# Fitting a minibinder to the nucleoside-triphosphatase Arcve_0583

How does a small protein hold on to a surface that is both charged and greasy? This site on Arcve_0583, a nucleoside-triphosphatase from Archaeoglobales, consists largely of loops in which arginines and lysines mingle with proline, valine and alanine. Covering nonpolar surface is generally favourable, but taking water away from a charge is costly unless it finds a partner.

Target sequence: MLRIAVTGRPGIGKTTFCLRVYEKLKDTLDITGFITVEVRERGKRVGFRLRDLRTGEEAWLARVGLPGPAVGKYGVDVAAVESFASKLKCDCELVILDEVGPMELKSGAFIKAVEELINAPVCCLFSIHLKARHRLLERIRREFKVITLDESNRDALVDDVAGRLIDACKGR

Starting 74-residue minibinder: NEEEIRELIRELRRIVRVLIRVLIRRRSGGSSSSEYDGDGVTEEEIGDYDDYDDDELIILIEMYMEAIQELLAQ

Structure prediction before any mutation:
């Protein structure tokens, strides 16, 4: 069983990395999880959407003007986070989460779901913010294999991480 | 232990000062003149955040302040 956290500076491509690994593994492993997609209007970031990797379902994670707990200028839809978190199952071979981040962490249900995954014999590929601090992120940094992406390594690491996940996680 | 918690709080408070200085510097158009010049924040520390937009800096400040509050409540 293998648990990997990828991190790096903003714009380094953590979401693209997770998607590329998913695309290499989706026909080989039973994968659940979701990614976060930034939304811009007229060149200005207005929010973020969740996208389920298995189903393609999307929902607002956070946006300007949305009611709910604030993270910066965005309101967080905690119910949407809870709904997506409820789909994270320890009985799959691999869970991919992009991102375990400030907005998702506003949901107590999300924190609990991630803690259950970390305590379970399931493989994980999480992306985490380079600078953010939270007790769950500190646990992930301590217990997971942390890989910092940069322009020189991110392409080669896709193949390396995907290969390690097949070896550790298939048929589990 | 309590001493490790106090040290962590001090570290977090320093990071918040760096983040605030970055935002103040950007509002001033990069001018070296600032009412915060005596706070001990270095140019290297400010430069660590060149890739972070104001949105991301505000989010980090809020997260660090929440972490401080949680530690103080222990």
């Amino acid at each position: 069983m293998l648990r990997i956290a990828v991190t790096g500076r903003p714009g380094i491509g953590k979401t693209t990395f997770c998607l590329r690994v998913y695309e290499k593994l989706k026909d080989t492993l039973d994968i659940t999880g979701f990614i976060t997609v930034e939304v811009r209007e007229r060149g200005k970031r207005v929010g973020f959407r969740l996208r389920d990797l298995r189903t393609g379902e999307e929902a607002w994670l956070a946006r300007v003007g949305l009611p709910g707990p604030a993270v910066g200028k965005y309101g967080v839809d905690v119910a949407a986070v809870e709904s997506f978190a409820s789909k994270l199952k320890c009985d799959c071979e691999l869970v991919i989460l992009d991102e375990v981040g400030p907005m998702e962490l506003k949901s107590g249900a999300f924190i609990k779901a991630v803690e259950e995954l970390i305590n379970a014999p399931v493989c994980c590929l999480f992306s985490i913010h380079l600078k953010a601090r939270h007790r769950l992120l500190e646990r992930i940094r301590r217990e997971f294999k942390v890989i910092t992406l940069d322009e020189s390594n991110r392409d080669a690491l896709v193949d390396d991480v995907a290969g390690r996940l097949i070896d550790a996680c298939k048929g589990r | 232990n309590e001493e490790e918690i106090r040290e962590l709080i001090r570290e977090l408070r320093r990071i918040v000062r760096v983040l605030i200085r970055v935002l103040i510097r950007r509002r001033s158009g990069g001018s070296s003149s600032s009412e915060y010049d005596g706070d001990g924040v270095t140019e290297e520390e400010i430069g660590d955040y060149d890739d972070y937009d104001d949105d991301e800096l505000i989010i980090l400040i809020e997260m660090y302040m929440e972490a401080i509050q949680e530690l103080l409540a222990q």

All structures and binding outcomes here are computed predictions, not measurements. Each candidate is compared with the parent sequence, the best design up to that point.

## E62Q+M63D+Y64T

After E62Q+M63D+Y64T, does the binder attach better?

Result: No, it is predicted to attach far less well.

In the parent's helix 4, Glu62 and Tyr64 hydrogen-bond to the target backbone at Gly72 and Lys131, while Met63 rests against target Pro102, Ala132, Arg133 and His134. The candidate cannot be placed reliably. Burying aspartate may be costly, but the three changes cannot be separated.

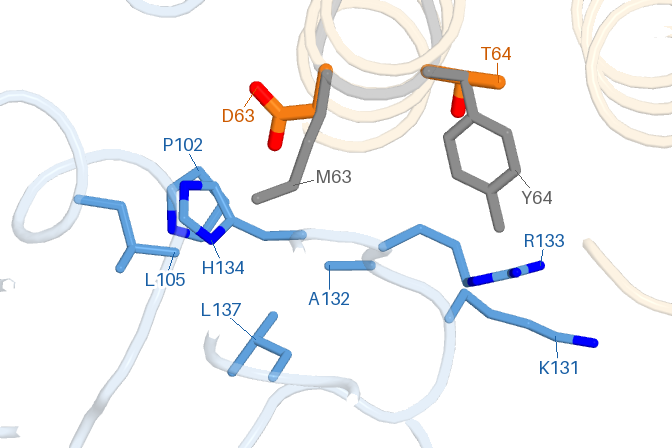
M63D and Y64T overlaid on the parent's pose, with old side chains gray, new ones orange and target residues, including Pro102, Ala132 and Arg133, blue. Throughout, dashed lines are the polar contacts of just the one model drawn; the description keeps to bonds found in a majority of the models.

## M63R

How does M63R affect the thermodynamic favourability of binding?

Result: Predicted favourability goes down sharply.

Changing binder Met63 alone is enough to leave the binding mode uncertain. Its spot beside target Pro102 and Ala132 probably suits neither sign of charge, and target Arg133 could repel another arginine.

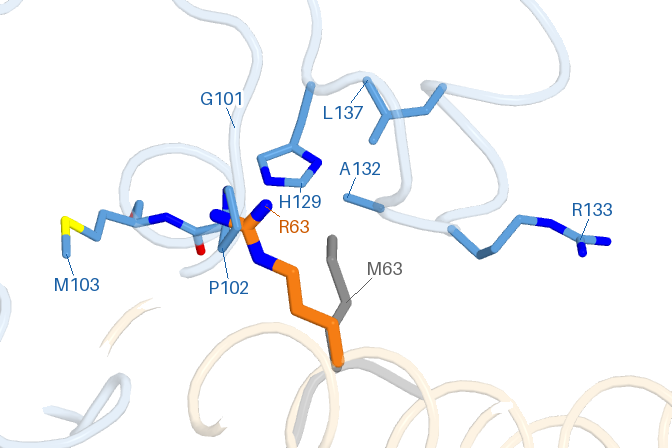
M63R overlaid on the parent's pose near target Pro102, Ala132 and Arg133.

## E56Q

If we make E56Q, do we lose affinity?

Result: Yes, predicted affinity falls steeply.

Binder Glu56, in helix 4, lies against target Pro10. Glutamine has almost the same shape, yet no convincing complex forms. The Pro10 contact does not explain this, though negative charge may matter on so basic a surface.

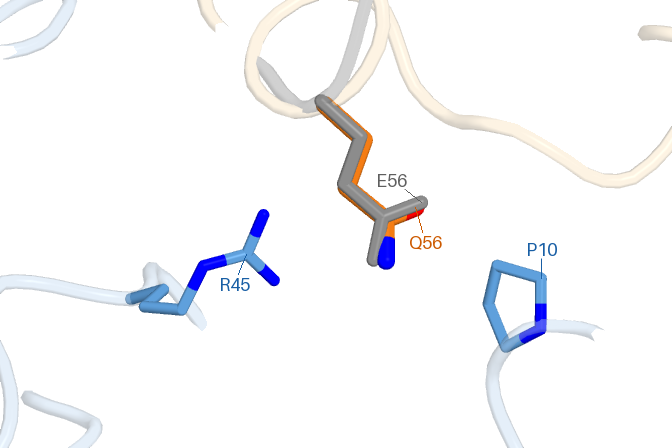
E56Q overlaid on the parent's pose near target Pro10 and Arg45.

## D55G+I59L+E66D

Could D55G+I59L+E66D cost the binder some grip?

Result: Yes, the modelled grip loosens greatly.

Along the parent's helix 4, Asp55 forms salt bridges with target Arg45 and Lys73, Ile59 meets target Val71 and Pro102, and Glu66 pairs with target Lys106. The candidate has no dependable placement. Glycine removes a charge and tends to destabilize helices, although the subtler changes could also contribute.

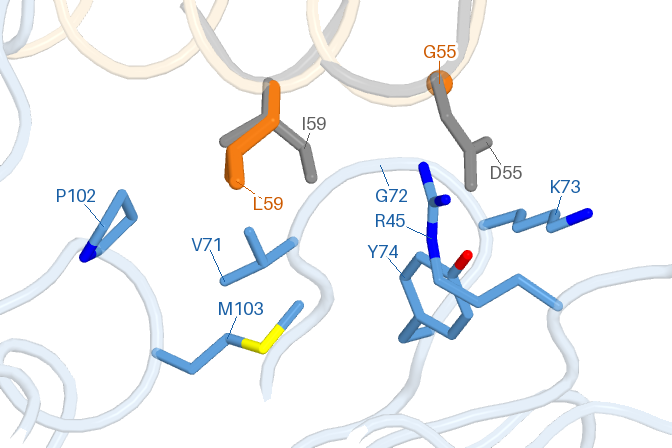
I59L and D55G overlaid on the parent's pose near target Arg45, Val71, Lys73 and Pro102.

## M63V

For M63V, in which direction does binding move, if at all?

Result: Upward, as predicted binding improves.

Binder Val63 keeps methionine's contacts with target Pro102, Ala132 and Arg133 but gives up His134. A compact, less flexible side chain seems sufficient to cover this patch. This candidate becomes the parent sequence.

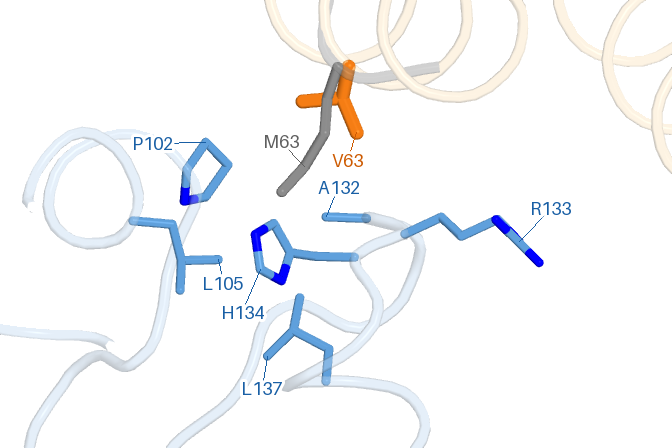
M63V beside target Pro102, Ala132, Arg133 and His134.

## D48E+V63M+A67Y

Does D48E+V63M+A67Y bind more tightly or more loosely than its parent?

Result: More tightly, according to the prediction.

Binder Asp48 and Ala67 have no lasting target contacts. The longer Glu48, in helix 3, reaches target Lys131 for a salt bridge, and Tyr67, in helix 4, spreads across target Arg133, His134, Arg135 and Glu138. The binder's restored Met63 touches target Pro102 and Ala132, and its Glu11 gains a salt bridge with target Arg133.

The added reach plausibly helps, though no change is isolated. All three carry forward.

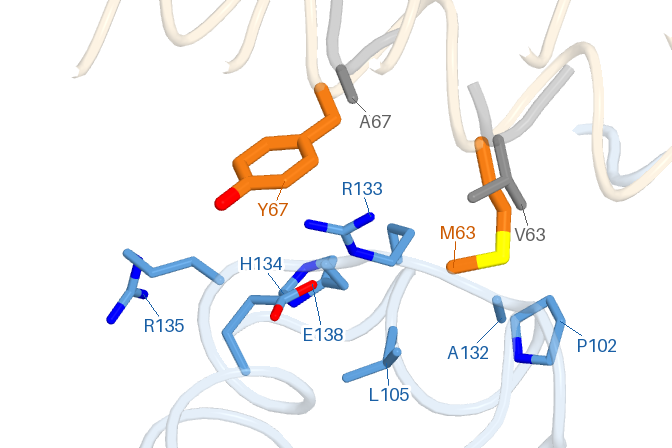
V63M and A67Y beside target Pro102, Arg133, His134, Arg135 and Glu138.

## R27A

Does the binder attach better after R27A?

Result: No, it is predicted to attach about as before.

Neither arginine nor alanine at this position in binder helix 1 steadily engages the target, which probably explains the indifference. The parent keeps Arg27.

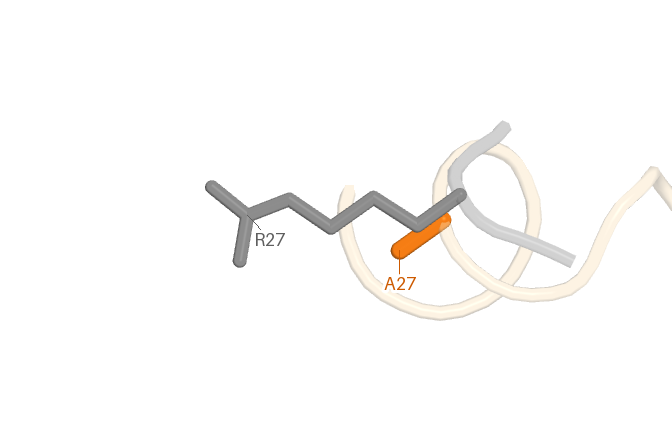
R27A, with no target residue close enough to draw.

## D55E+I59H+E66D

What does D55E+I59H+E66D do to the favourability of binding?

Result: Computed favourability drops a long way.

Both binder acids keep their charge, yet the complex becomes uncertain. Their altered lengths may misalign the salt bridges to target Arg45 and Lys106, or polar histidine may fit poorly where isoleucine meets target Val71, Tyr74 and Pro102.

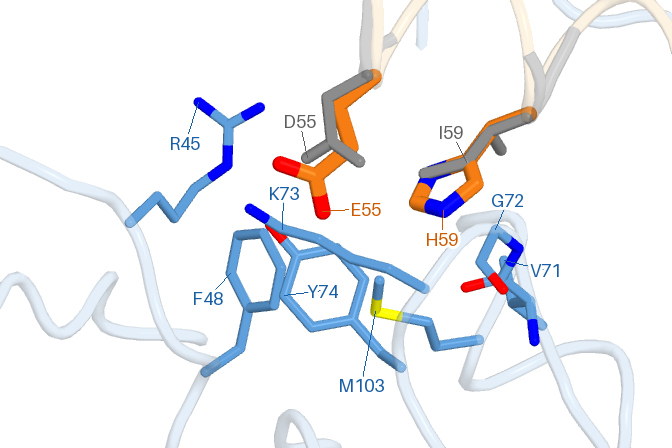
I59H and D55E overlaid on the parent's pose near target Arg45, Val71 and Tyr74.

## E48R+I59M+L60Q

Do we lose affinity with E48R+I59M+L60Q?

Result: Yes, a large loss is predicted.

Binder Arg48 replaces the salt bridge to target Lys131 with a glancing encounter between like charges. Binder Gln60 only grazes target Ala132, whereas leucine also covers His129 and Lys131. Binder Met59 still reaches target Val71 and Pro102, so the other two changes look like the likelier culprits, though neither is tested alone.

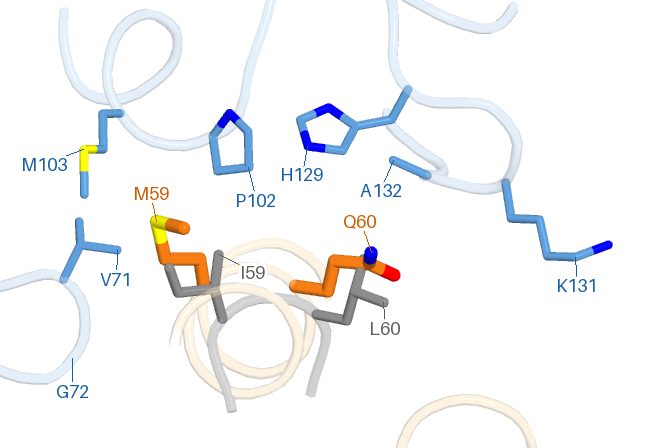
I59M and L60Q beside target Val71, Pro102, His129 and Ala132.

## E2R+I9L+Y67H

Could E2R+I9L+Y67H weaken the binder's grip?

Result: Yes, the predicted grip loosens.

Positions 2 and 9 in binder helix 1 make no steady target contact before or after. Binder His67 merely brushes target Arg133, giving up tyrosine's broad footprint. The smaller ring is the likeliest cause, although effects within helix 1 remain possible.

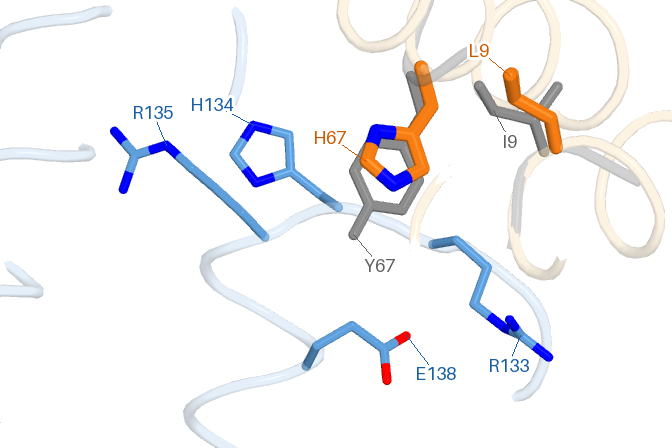
Y67H and I9L, shown with target Arg133, His134, Arg135 and Glu138.

## G47A

Which way, if any, does G47A shift binding?

Result: Neither way, as predicted binding stays about level.

The added methyl group in binder helix 3 skims target Arg9, and binder Asp51 settles against that same arginine. These contacts seem too marginal to matter. The parent keeps Gly47.

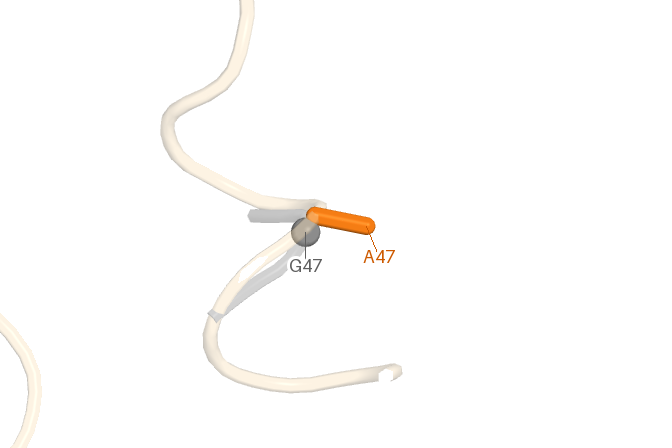
G47A, with no target residue near enough to be shown.

## D53Q+Y67W

Is D53Q+Y67W a tighter or looser binder than the parent sequence?

Result: Much looser, by prediction.

Binder Trp67 touches the same target residues as tyrosine. In the loop before helix 4, however, Gln53 loses aspartate's salt bridge to target Arg45, and binder Asp55 no longer leans on target Lys73. The lost charge pair is a plausible cause, but tryptophan is not cleared simply because it keeps its neighbours.

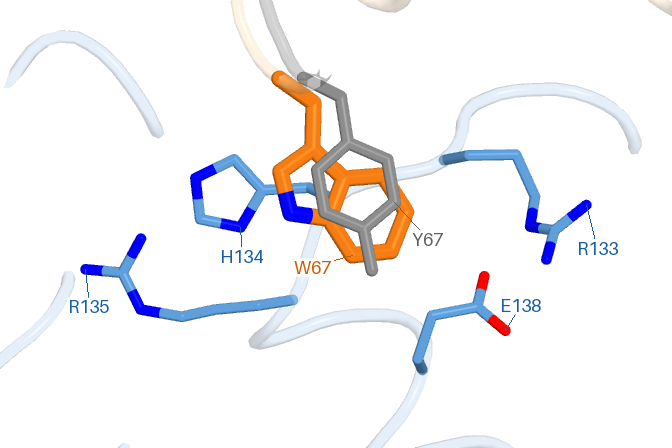
Y67W beside target Arg133, His134, Arg135 and Glu138.

## Y52D+E62Y

With Y52D+E62Y, does the binder attach better?

Result: No, modelled attachment is far poorer.

The parent's Tyr52, a loop residue, nestles against target Pro10, His129 and Lys131. Aspartate instead pairs with target Arg40, while binder Glu48 and Asp53 lose their salt bridges. Binder Tyr62 trades a backbone hydrogen bond for contact with target Ala70, Val71 and Gly72. Together, the changes appear to pull the interface out of register.

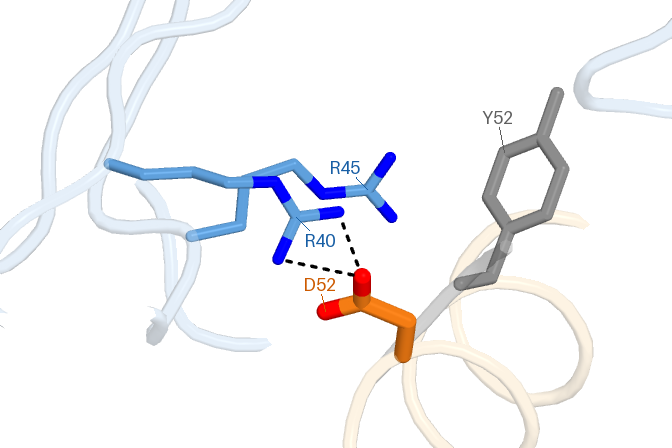
Y52D near target Arg40 and Arg45, with the parent overlaid on the candidate's pose.

## E56M

How does the favourability of binding respond to E56M?

Result: It goes down markedly in the prediction.

Binder Met56 leaves target Pro10 and makes only faint contact with target Arg45 and His129. Two neutral replacements, glutamine and methionine, have now fared badly, suggesting that the carboxylate itself matters.

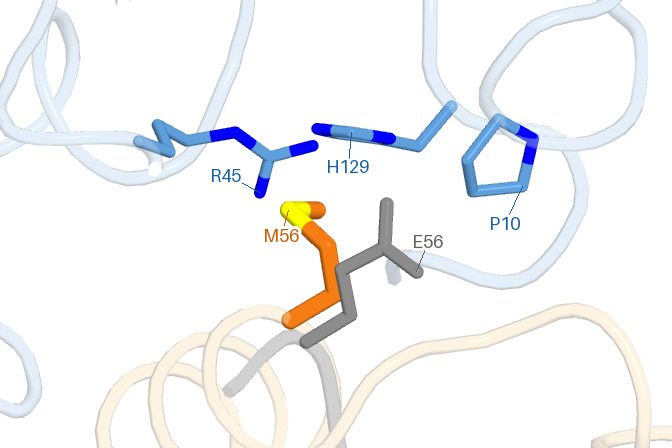
E56M near target Pro10, Arg45 and His129.

## D51M+Y64T

If we make D51M+Y64T, do we lose affinity?

Result: No, we gain predicted affinity.

In the binder's loop, Met51 exchanges aspartate's salt bridge with target Arg9 for nonpolar contact with target Pro10. Binder Thr64 gives up tyrosine's contacts with target Lys131 and Arg133. Meanwhile, binder Glu56 moves from target Pro10 to a hydrogen bond with His129, and binder Ile15 and Met63 pick up target Arg133 and His134, respectively.

Covering proline may be worth more than that salt bridge, or the smaller threonine may let its neighbours settle. Both changes carry forward, with the credit unresolved.

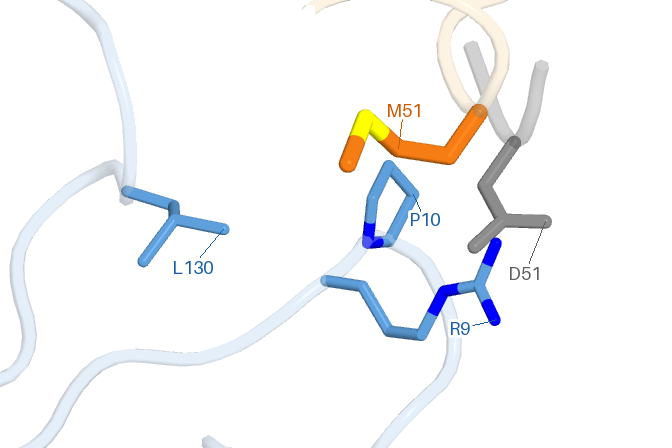
D51M beside target Arg9, Pro10 and Leu130.

## What this target wants

That last candidate is the best overall and is predicted to bind far better than the start, from which it differs by D48E+D51M+Y64T+A67Y.

Final sequence: NEEEIRELIRELRRIVRVLIRVLIRRRSGGSSSSEYDGDGVTEEEIGEYDMYDDDELIILIEMTMEYIQELLAQ

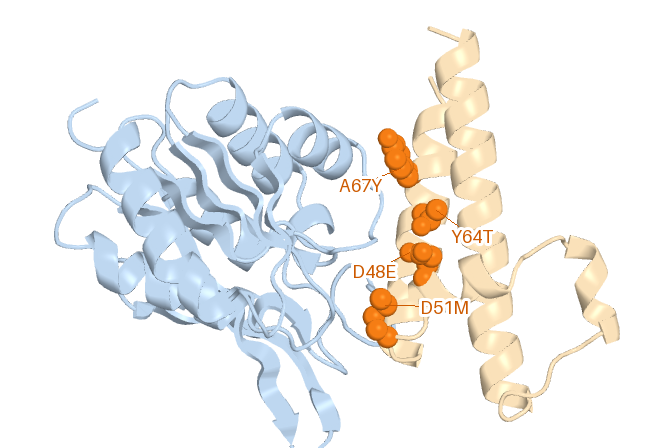
The final complex, with the target pale blue, the binder pale orange and side chains that differ from the start as orange spheres.

The predictions favour a nonpolar core on binder helix 4, where Ile59, Leu60 and Met63 cover target Val71, Pro102 and Ala132. Valine also suits position 63 and beats methionine in their only direct comparison. Around that core, the best design places Met51 and Tyr52 against target Pro10, and Tyr67 across the target's Arg133 region.

They also favour well-placed acids. Binder Glu48 pairs with target Lys131, Asp53 and Asp55 with target Arg45, and Glu66 with target Lys106. Most evidence for these comes from combined changes, whereas single changes support keeping binder Glu56. Not every polar contact is needed, since those of binder Asp51 and Tyr64 can go together.

The clearest things to avoid in the binder are charge at position 63 and neutral replacements at 56. Combined changes also argue against polar residues at 59 and 60, replacing the tyrosines at 52 and 67, and altering the acids at 53, 55 and 66.